# Design review: a nanobody against a DUF3768 protein

The target is a DUF3768 domain-containing protein from Rhodobacterales.

Target sequence: MQNTAEVPVDFRTALVDETPESIARFKLVGEQNDRFRNTWGADFTIPGQIVQTNGVAALSFAWQAKIMTTVMQFSEFTEDNDPYLKRDFGAFALTIDGKTEHFLWKVDLYDRDYRYGTDDDANPDVTRRVLTLMLSTDY

Starting nanobody (VHH), numbered sequentially along the chain: QLQLVESGGGLVQAGGSLRLSCTASGSSDMMGWFRQGPGKEREFVAVISTSDGSTYYVDSVKGRFTISRDNAKNTLYLQMNSLKSEDTAVYYCAAIKLDLRINMYWGKGTRVTVSS

Predicted complex (target, then binder):
Amino acid sequence: MQNTAEVPVDFRTALVDETPESIARFKLVGEQNDRFRNTWGADFTIPGQIVQTNGVAALSFAWQAKIMTTVMQFSEFTEDNDPYLKRDFGAFALTIDGKTEHFLWKVDLYDRDYRYGTDDDANPDVTRRVLTLMLSTDY
Amino acid sequence: QLQLVESGGGLVQAGGSLRLSCTASGSSDMMGWFRQGPGKEREFVAVISTSDGSTYYVDSVKGRFTISRDNAKNTLYLQMNSLKSEDTAVYYCAAIKLDLRINMYWGKGTRVTVSS
């Protein structure tokens, strides 16, 4: 028996029984999630909305700017928080002037009318994303 | 629909300066500049509060770029000094309304090329 393969950078235990076609679909959804989040909705080929809870909306400019830039550049994905390579959730903390707050962001995939879940998650023509910004206590 | 029109892009030598302008047709809570360099994803550059003028910058431009706003003209500026080749990008003006739904409005962009 020979084992010269290295563990892939994107290896996930949750994917060991998935087909190559299923894994390719997850990766495509993840790429589309990245494009939506990194451009803050500017890539209109990946349509969606960005929403915030009342708790986030009440925060000052300094918090709003830091939340936006932190979420746009978020990269702390692990097997625990991103088991399917979709990059649709993250948690982070920010400290401004000695005050620390804890946040979550998530991306949910809907149909074109934002009414039900999408029928085809890798197809941006029929899929609409909602990125939600929230305090951890809003969850 | 809020409209944004950028101007001031061009070709400049490294170490030089440019000033970008953006005129907005309506109000917003924040205005800012983003950029997209060759072969790169769009990235944040700077943002300013329209209520009190507070600013926030990406680290790579701190001390070189200054964002400002003329309230009377509803015009956003980006003064870019000590330009480097890595600042070569299309620069986009953005306006952001911060309700429960965050609404982002974009200009068409203005090209900045920094030559050695």

Every structure and every change in binding described here is predicted rather than measured.

## 1. Ser49Val

Relative to the starting sequence, Ser49Val makes the nanobody a better predicted binder. Both side chains rest against target Phe61, but valine offers the ring a nonpolar surface in place of a hydroxyl, which probably suits it better. Nearby binder residues also adjust: Asp29 meets Phe61, Val47 and Ser54 leave it, and Met30 trades it for target Ala65. This mutant becomes the parent sequence.

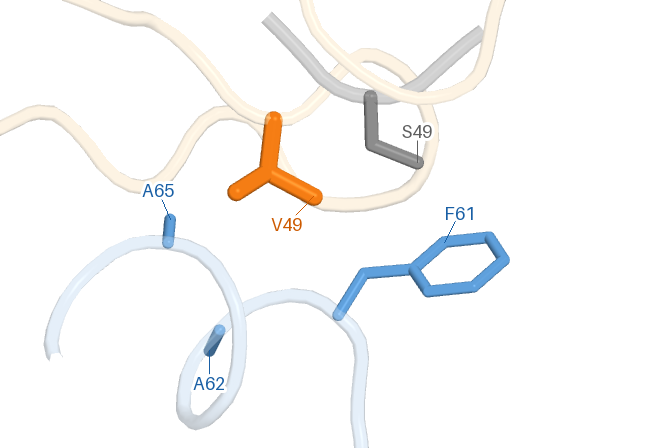
Ser49Val, with the old side chain in gray, the new one in orange, and target Phe61, Ala62 and Ala65 in blue. These views use one predicted model apiece and draw its polar contacts as dashes; the text follows the consensus of the predictions, so the two can differ.

## 2. Tyr56Ala

Benchmarked against the parent sequence, the Tyr56Ala mutant ranks lower for predicted binding. Tyrosine lies along a target helix, contacting Ala65 and Lys66 and hydrogen-bonding to the backbone of Ala62. Alanine touches only target Thr69 and seems too short to cover that surface. Tyr56 stays.

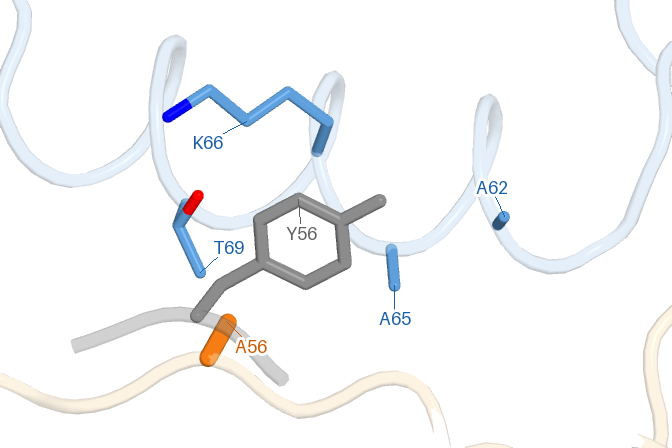
Tyr56Ala beside target Ala62, Ala65, Lys66 and Thr69.

## 3. Asp52Glu

The Asp52Glu mutant is expected to bind more strongly than the parent sequence. The edit keeps the negative charge and adds a methylene, yet either residue only grazes target Ala62, so the contacts do not explain the gain. Glu52 is carried forward.

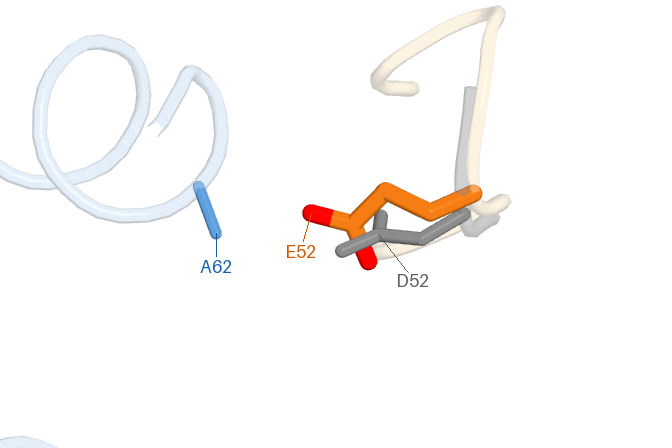
Asp52Glu beside target Ala62.

## 4. Val49Ser

For the Val49Ser mutant, the computed strength of binding shrinks. Serine still meets target Phe61, but the earlier rearrangement largely reverses: binder Met30, Val47 and Ser54 return to the ring and Asp29 leaves it. Met30 also loses target Ala65 and Met68. This supports a preference for valine's nonpolar surface, and Val49 is retained.

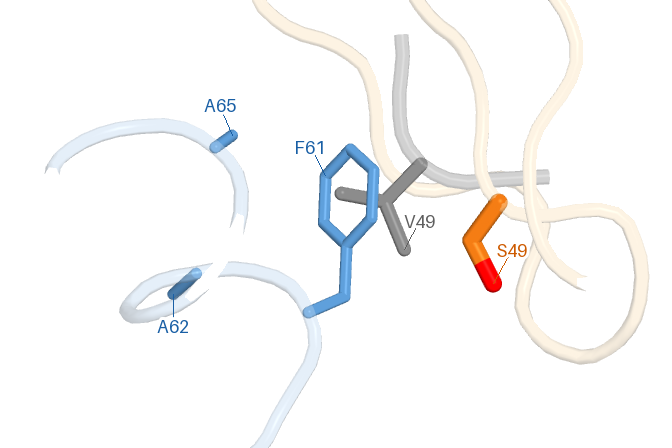
Val49Ser with target Phe61, Ala62 and Ala65.

## 5. Val49Phe

Relative to the parent sequence, Val49Phe makes the nanobody a far poorer predicted binder. The new ring contacts target Phe61, but the nanobody shifts on the target. Binder Asp29, Met30 and Glu41 lose target Phe61, Ala65 and Arg35, respectively. Hydrophobicity alone appears insufficient, as phenylalanine is probably too bulky for the space. Val49 stays.

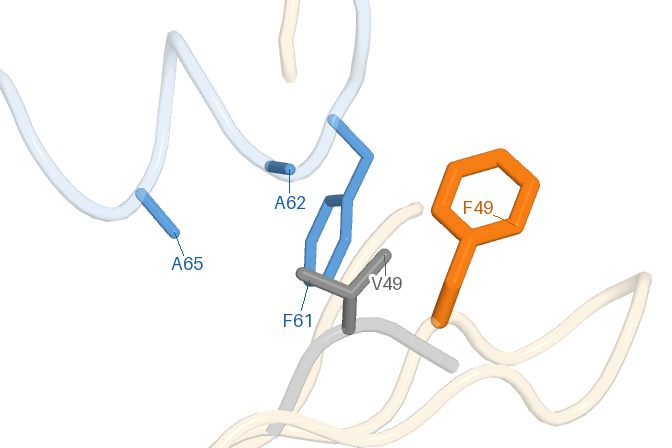
Val49Phe with target Phe61, Ala62 and Ala65.

## 6. Glu52Arg and Arg101Gln

Benchmarked against the parent sequence, the mutant carrying Glu52Arg and Arg101Gln ranks lower for modelled binding. Arg52 reverses the charge and has no stable partner, whereas glutamate brushes target Ala62. Gln101 keeps arginine's contact with target Gln49 and adds Val51. These modest contact changes do not explain the loss, and neither edit can be blamed alone. Both are dropped.

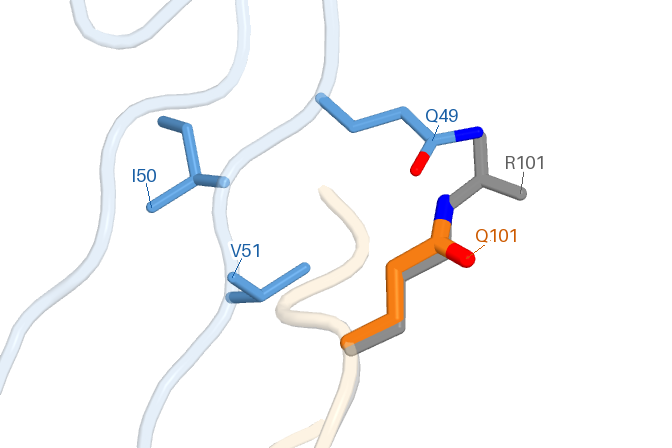
Arg101Gln beside target Gln49, Ile50 and Val51.

## 7. Asp29Tyr and Leu98Ser

With Asp29Tyr and Leu98Ser, the nanobody is expected to bind much more weakly than the parent sequence. Tyr29 touches target Phe61 as aspartate does, while Ser98 gives up leucine's packing against target Phe61 and Gln64. The nanobody repositions, gaining hydrogen bonds to target Trp40 and Gly48 but losing the salt bridge from binder Glu41 to target Arg35. Lost nonpolar cover on Phe61 is a plausible cause, though the bulk of Tyr29 could also contribute. Neither edit is kept.

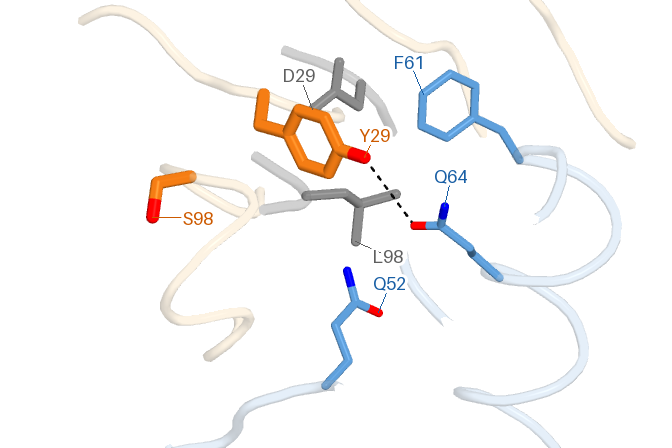
Asp29Tyr and Leu98Ser with target Gln52, Phe61 and Gln64.

## 8. Arg101Val

For the Arg101Val mutant, the predicted strength of binding holds about level. Arginine lies against Gln49 on a target strand, while valine only skims the adjacent Ile50 and Val51. Neither the positive charge nor the Gln49 contact appears essential. The parent sequence keeps Arg101.

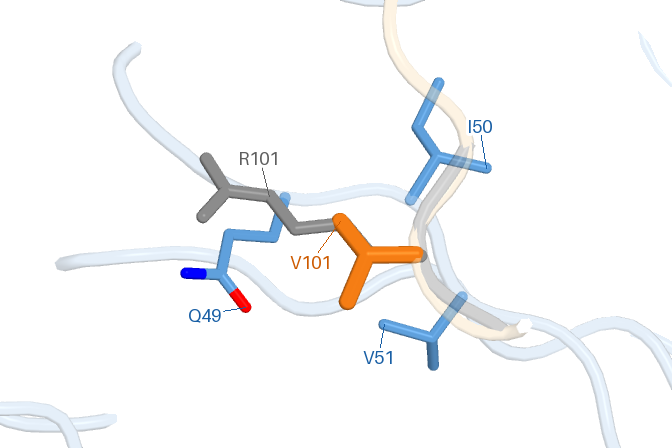
Arg101Val beside target Gln49, Ile50 and Val51.

## 9. Arg101Leu

Relative to the parent sequence, Arg101Leu gives a roughly equivalent predicted binder. Leucine reproduces arginine's contact with target Gln49 without the charge. Together with valine, this suggests a tolerant position where extra hydrophobicity buys little. The edit is not carried forward.

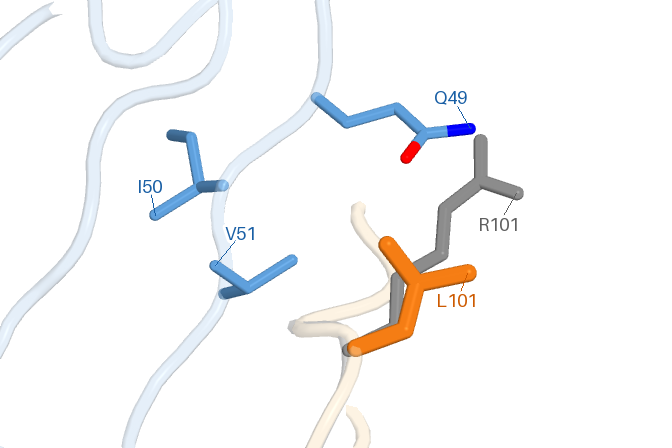
Arg101Leu beside target Gln49, Ile50 and Val51.

## 10. Asp99Gly and Met104Thr

Benchmarked against the parent sequence, the mutant combining Asp99Gly and Met104Thr ranks higher for predicted binding. Binder residue 99 hydrogen-bonds to target Gln52 through its backbone, so glycine preserves the bond. Thr104 only brushes target Trp40, against which methionine packs. Glycine may let the loop adopt a less strained shape, but the contacts show no clear source of the gain, and neither edit is tested alone. Both enter the parent sequence.

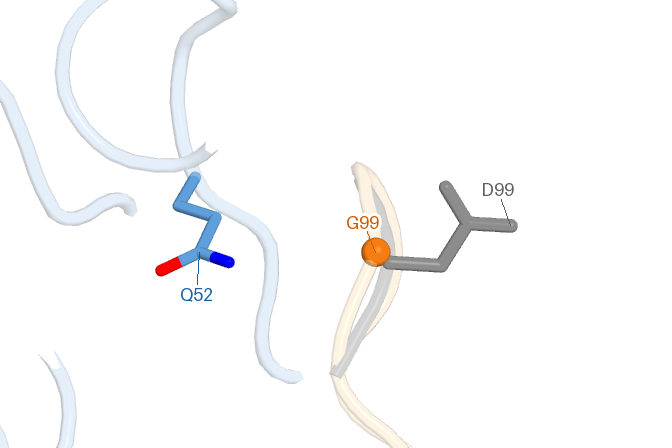
Asp99Gly beside target Gln52.

## 11. Leu100Ile

The Leu100Ile mutant is expected to bind about as well as the parent sequence. Both isomers touch target Asn54 and form a main-chain hydrogen bond with the backbone of target Gln52. Where the side chain branches seems to matter little, and Leu100 remains.

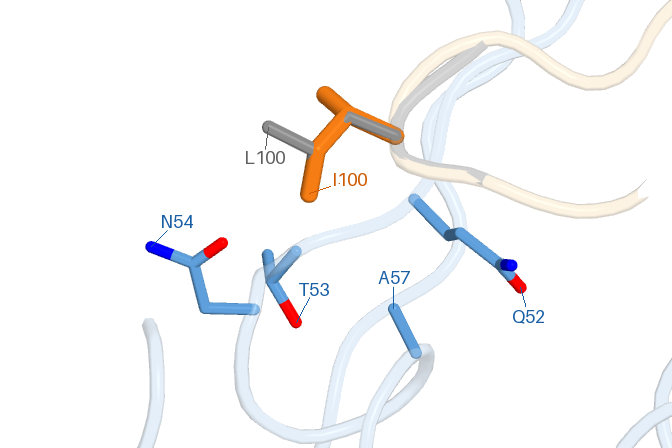
Leu100Ile with target Gln52, Thr53, Asn54 and Ala57.

## 12. Arg101Glu and Ile102Asn

For the mutant with Arg101Glu and Ile102Asn, the computed strength of binding falls sharply. Glu101 keeps target Gln49 and adds Val51. Asn102 retains the backbone pairing and packing with target Ile50 but loses Gln52. A polar amide is probably a poor replacement for isoleucine beside the nonpolar Ile50. However, the charge reversal at binder position 101 is not isolated and may share responsibility. Both edits are discarded.

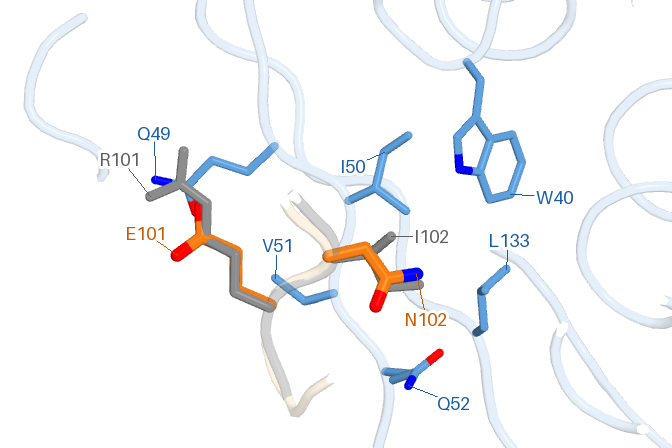
Arg101Glu and Ile102Asn with target Trp40, Gln49, Ile50, Val51, Gln52 and Leu133.

## 13. Ile102Tyr

Relative to the parent sequence, Ile102Tyr makes the nanobody a poorer predicted binder. Tyrosine preserves isoleucine's backbone bond and its contacts with target Ile50 and Gln52, and also reaches Trp40, Met68 and Leu133. The wider reach does not help, perhaps because the ring crowds this largely nonpolar pocket or buries a hydroxyl without a partner. Ile102 stays.

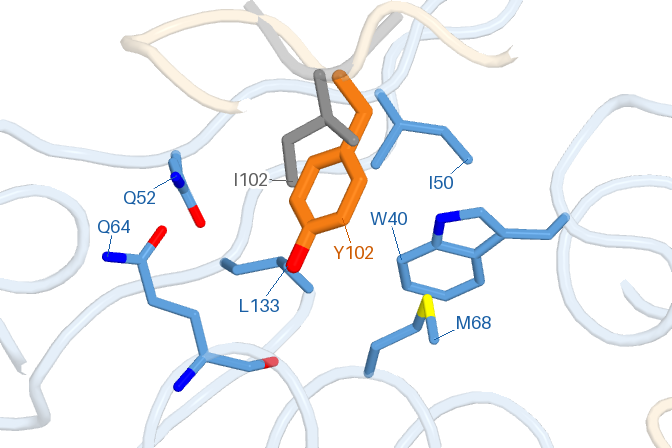
Ile102Tyr among target Trp40, Ile50, Gln52, Gln64, Met68 and Leu133.

## 14. Tyr56Gln

Benchmarked against the parent sequence, the Tyr56Gln mutant ranks about equally for modelled binding. Glutamine loses the hydrogen bond to target Ala62 but keeps Ala65 and Lys66 and adds Thr69. Elsewhere, binder Phe34 replaces Met30 and Val47 against target Met68. Given the alanine result, reach along the helix seems more important than the ring or its hydrogen bond. Tyr56 is retained.

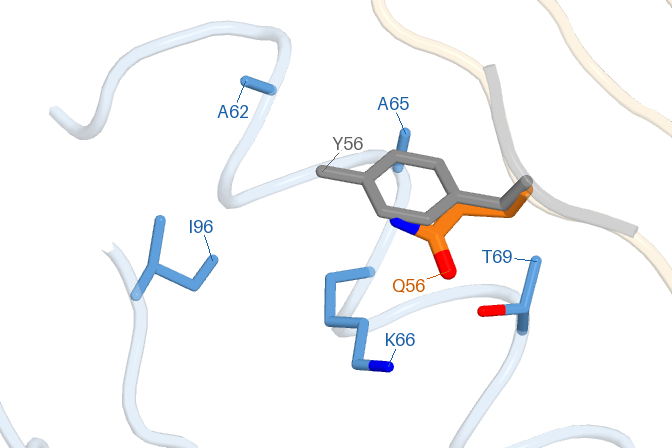
Tyr56Gln with target Ala62, Ala65, Lys66, Thr69 and Ile96.

## 15. Glu52Asp

The Glu52Asp mutant is expected to show binding on par with the parent sequence. Both acids again make only glancing contact with target Ala62. Glutamate's earlier advantage does not reappear, so it may depend on the surrounding sequence or reflect variation in the predictions. Glu52 stays.

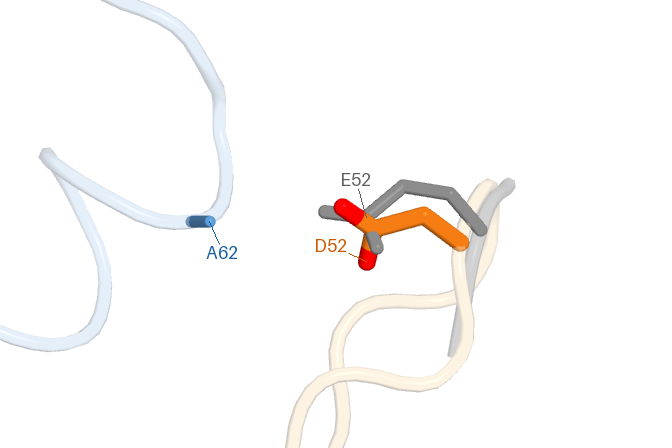
Glu52Asp beside target Ala62.

## The best design

The best design carries Ser49Val, Asp52Glu, Asp99Gly and Met104Thr. It ranks far above the starting nanobody for predicted binding, and its interface is modelled with confidence.

Final sequence: QLQLVESGGGLVQAGGSLRLSCTASGSSDMMGWFRQGPGKEREFVAVIVTSEGSTYYVDSVKGRFTISRDNAKNTLYLQMNSLKSEDTAVYYCAAIKLGLRINTYWGKGTRVTVSS

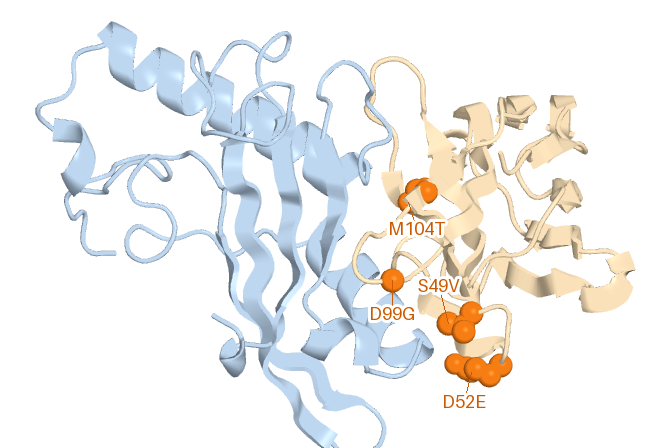
The final complex, with the target in pale blue, the binder in pale orange, and side chains that differ from the start as orange spheres.

## What this target wants from a binder

At the target helix bearing Phe61, the predictions favor a compact nonpolar residue such as valine at binder position 49, and a side chain at 56 long enough to reach target Ala65 and Lys66, such as tyrosine or glutamine. Binder Leu98 also covers Phe61 and is worth preserving, although the evidence comes from a paired edit. Binder Met30, Phe34, Phe44, Val47 and Ile96 cover the patch around target Met68 and Met72, but are untested.

Along the target strand from Gln49 to Gln52, the favored designs make backbone hydrogen bonds from binder residues 99, 100 and 102, with a medium-sized aliphatic side chain, isoleucine, at 102. Position 100 accepts leucine or isoleucine, and 101 accepts arginine, valine or leucine. Gly99 and Thr104 are favored as a pair, and alongside them either acid serves at 52.

The predictions argue against serine or phenylalanine at binder position 49, alanine at 56 and tyrosine at 102. They also disfavor Glu52Arg with Arg101Gln and, more strongly, Asp29Tyr with Leu98Ser and Arg101Glu with Ile102Asn.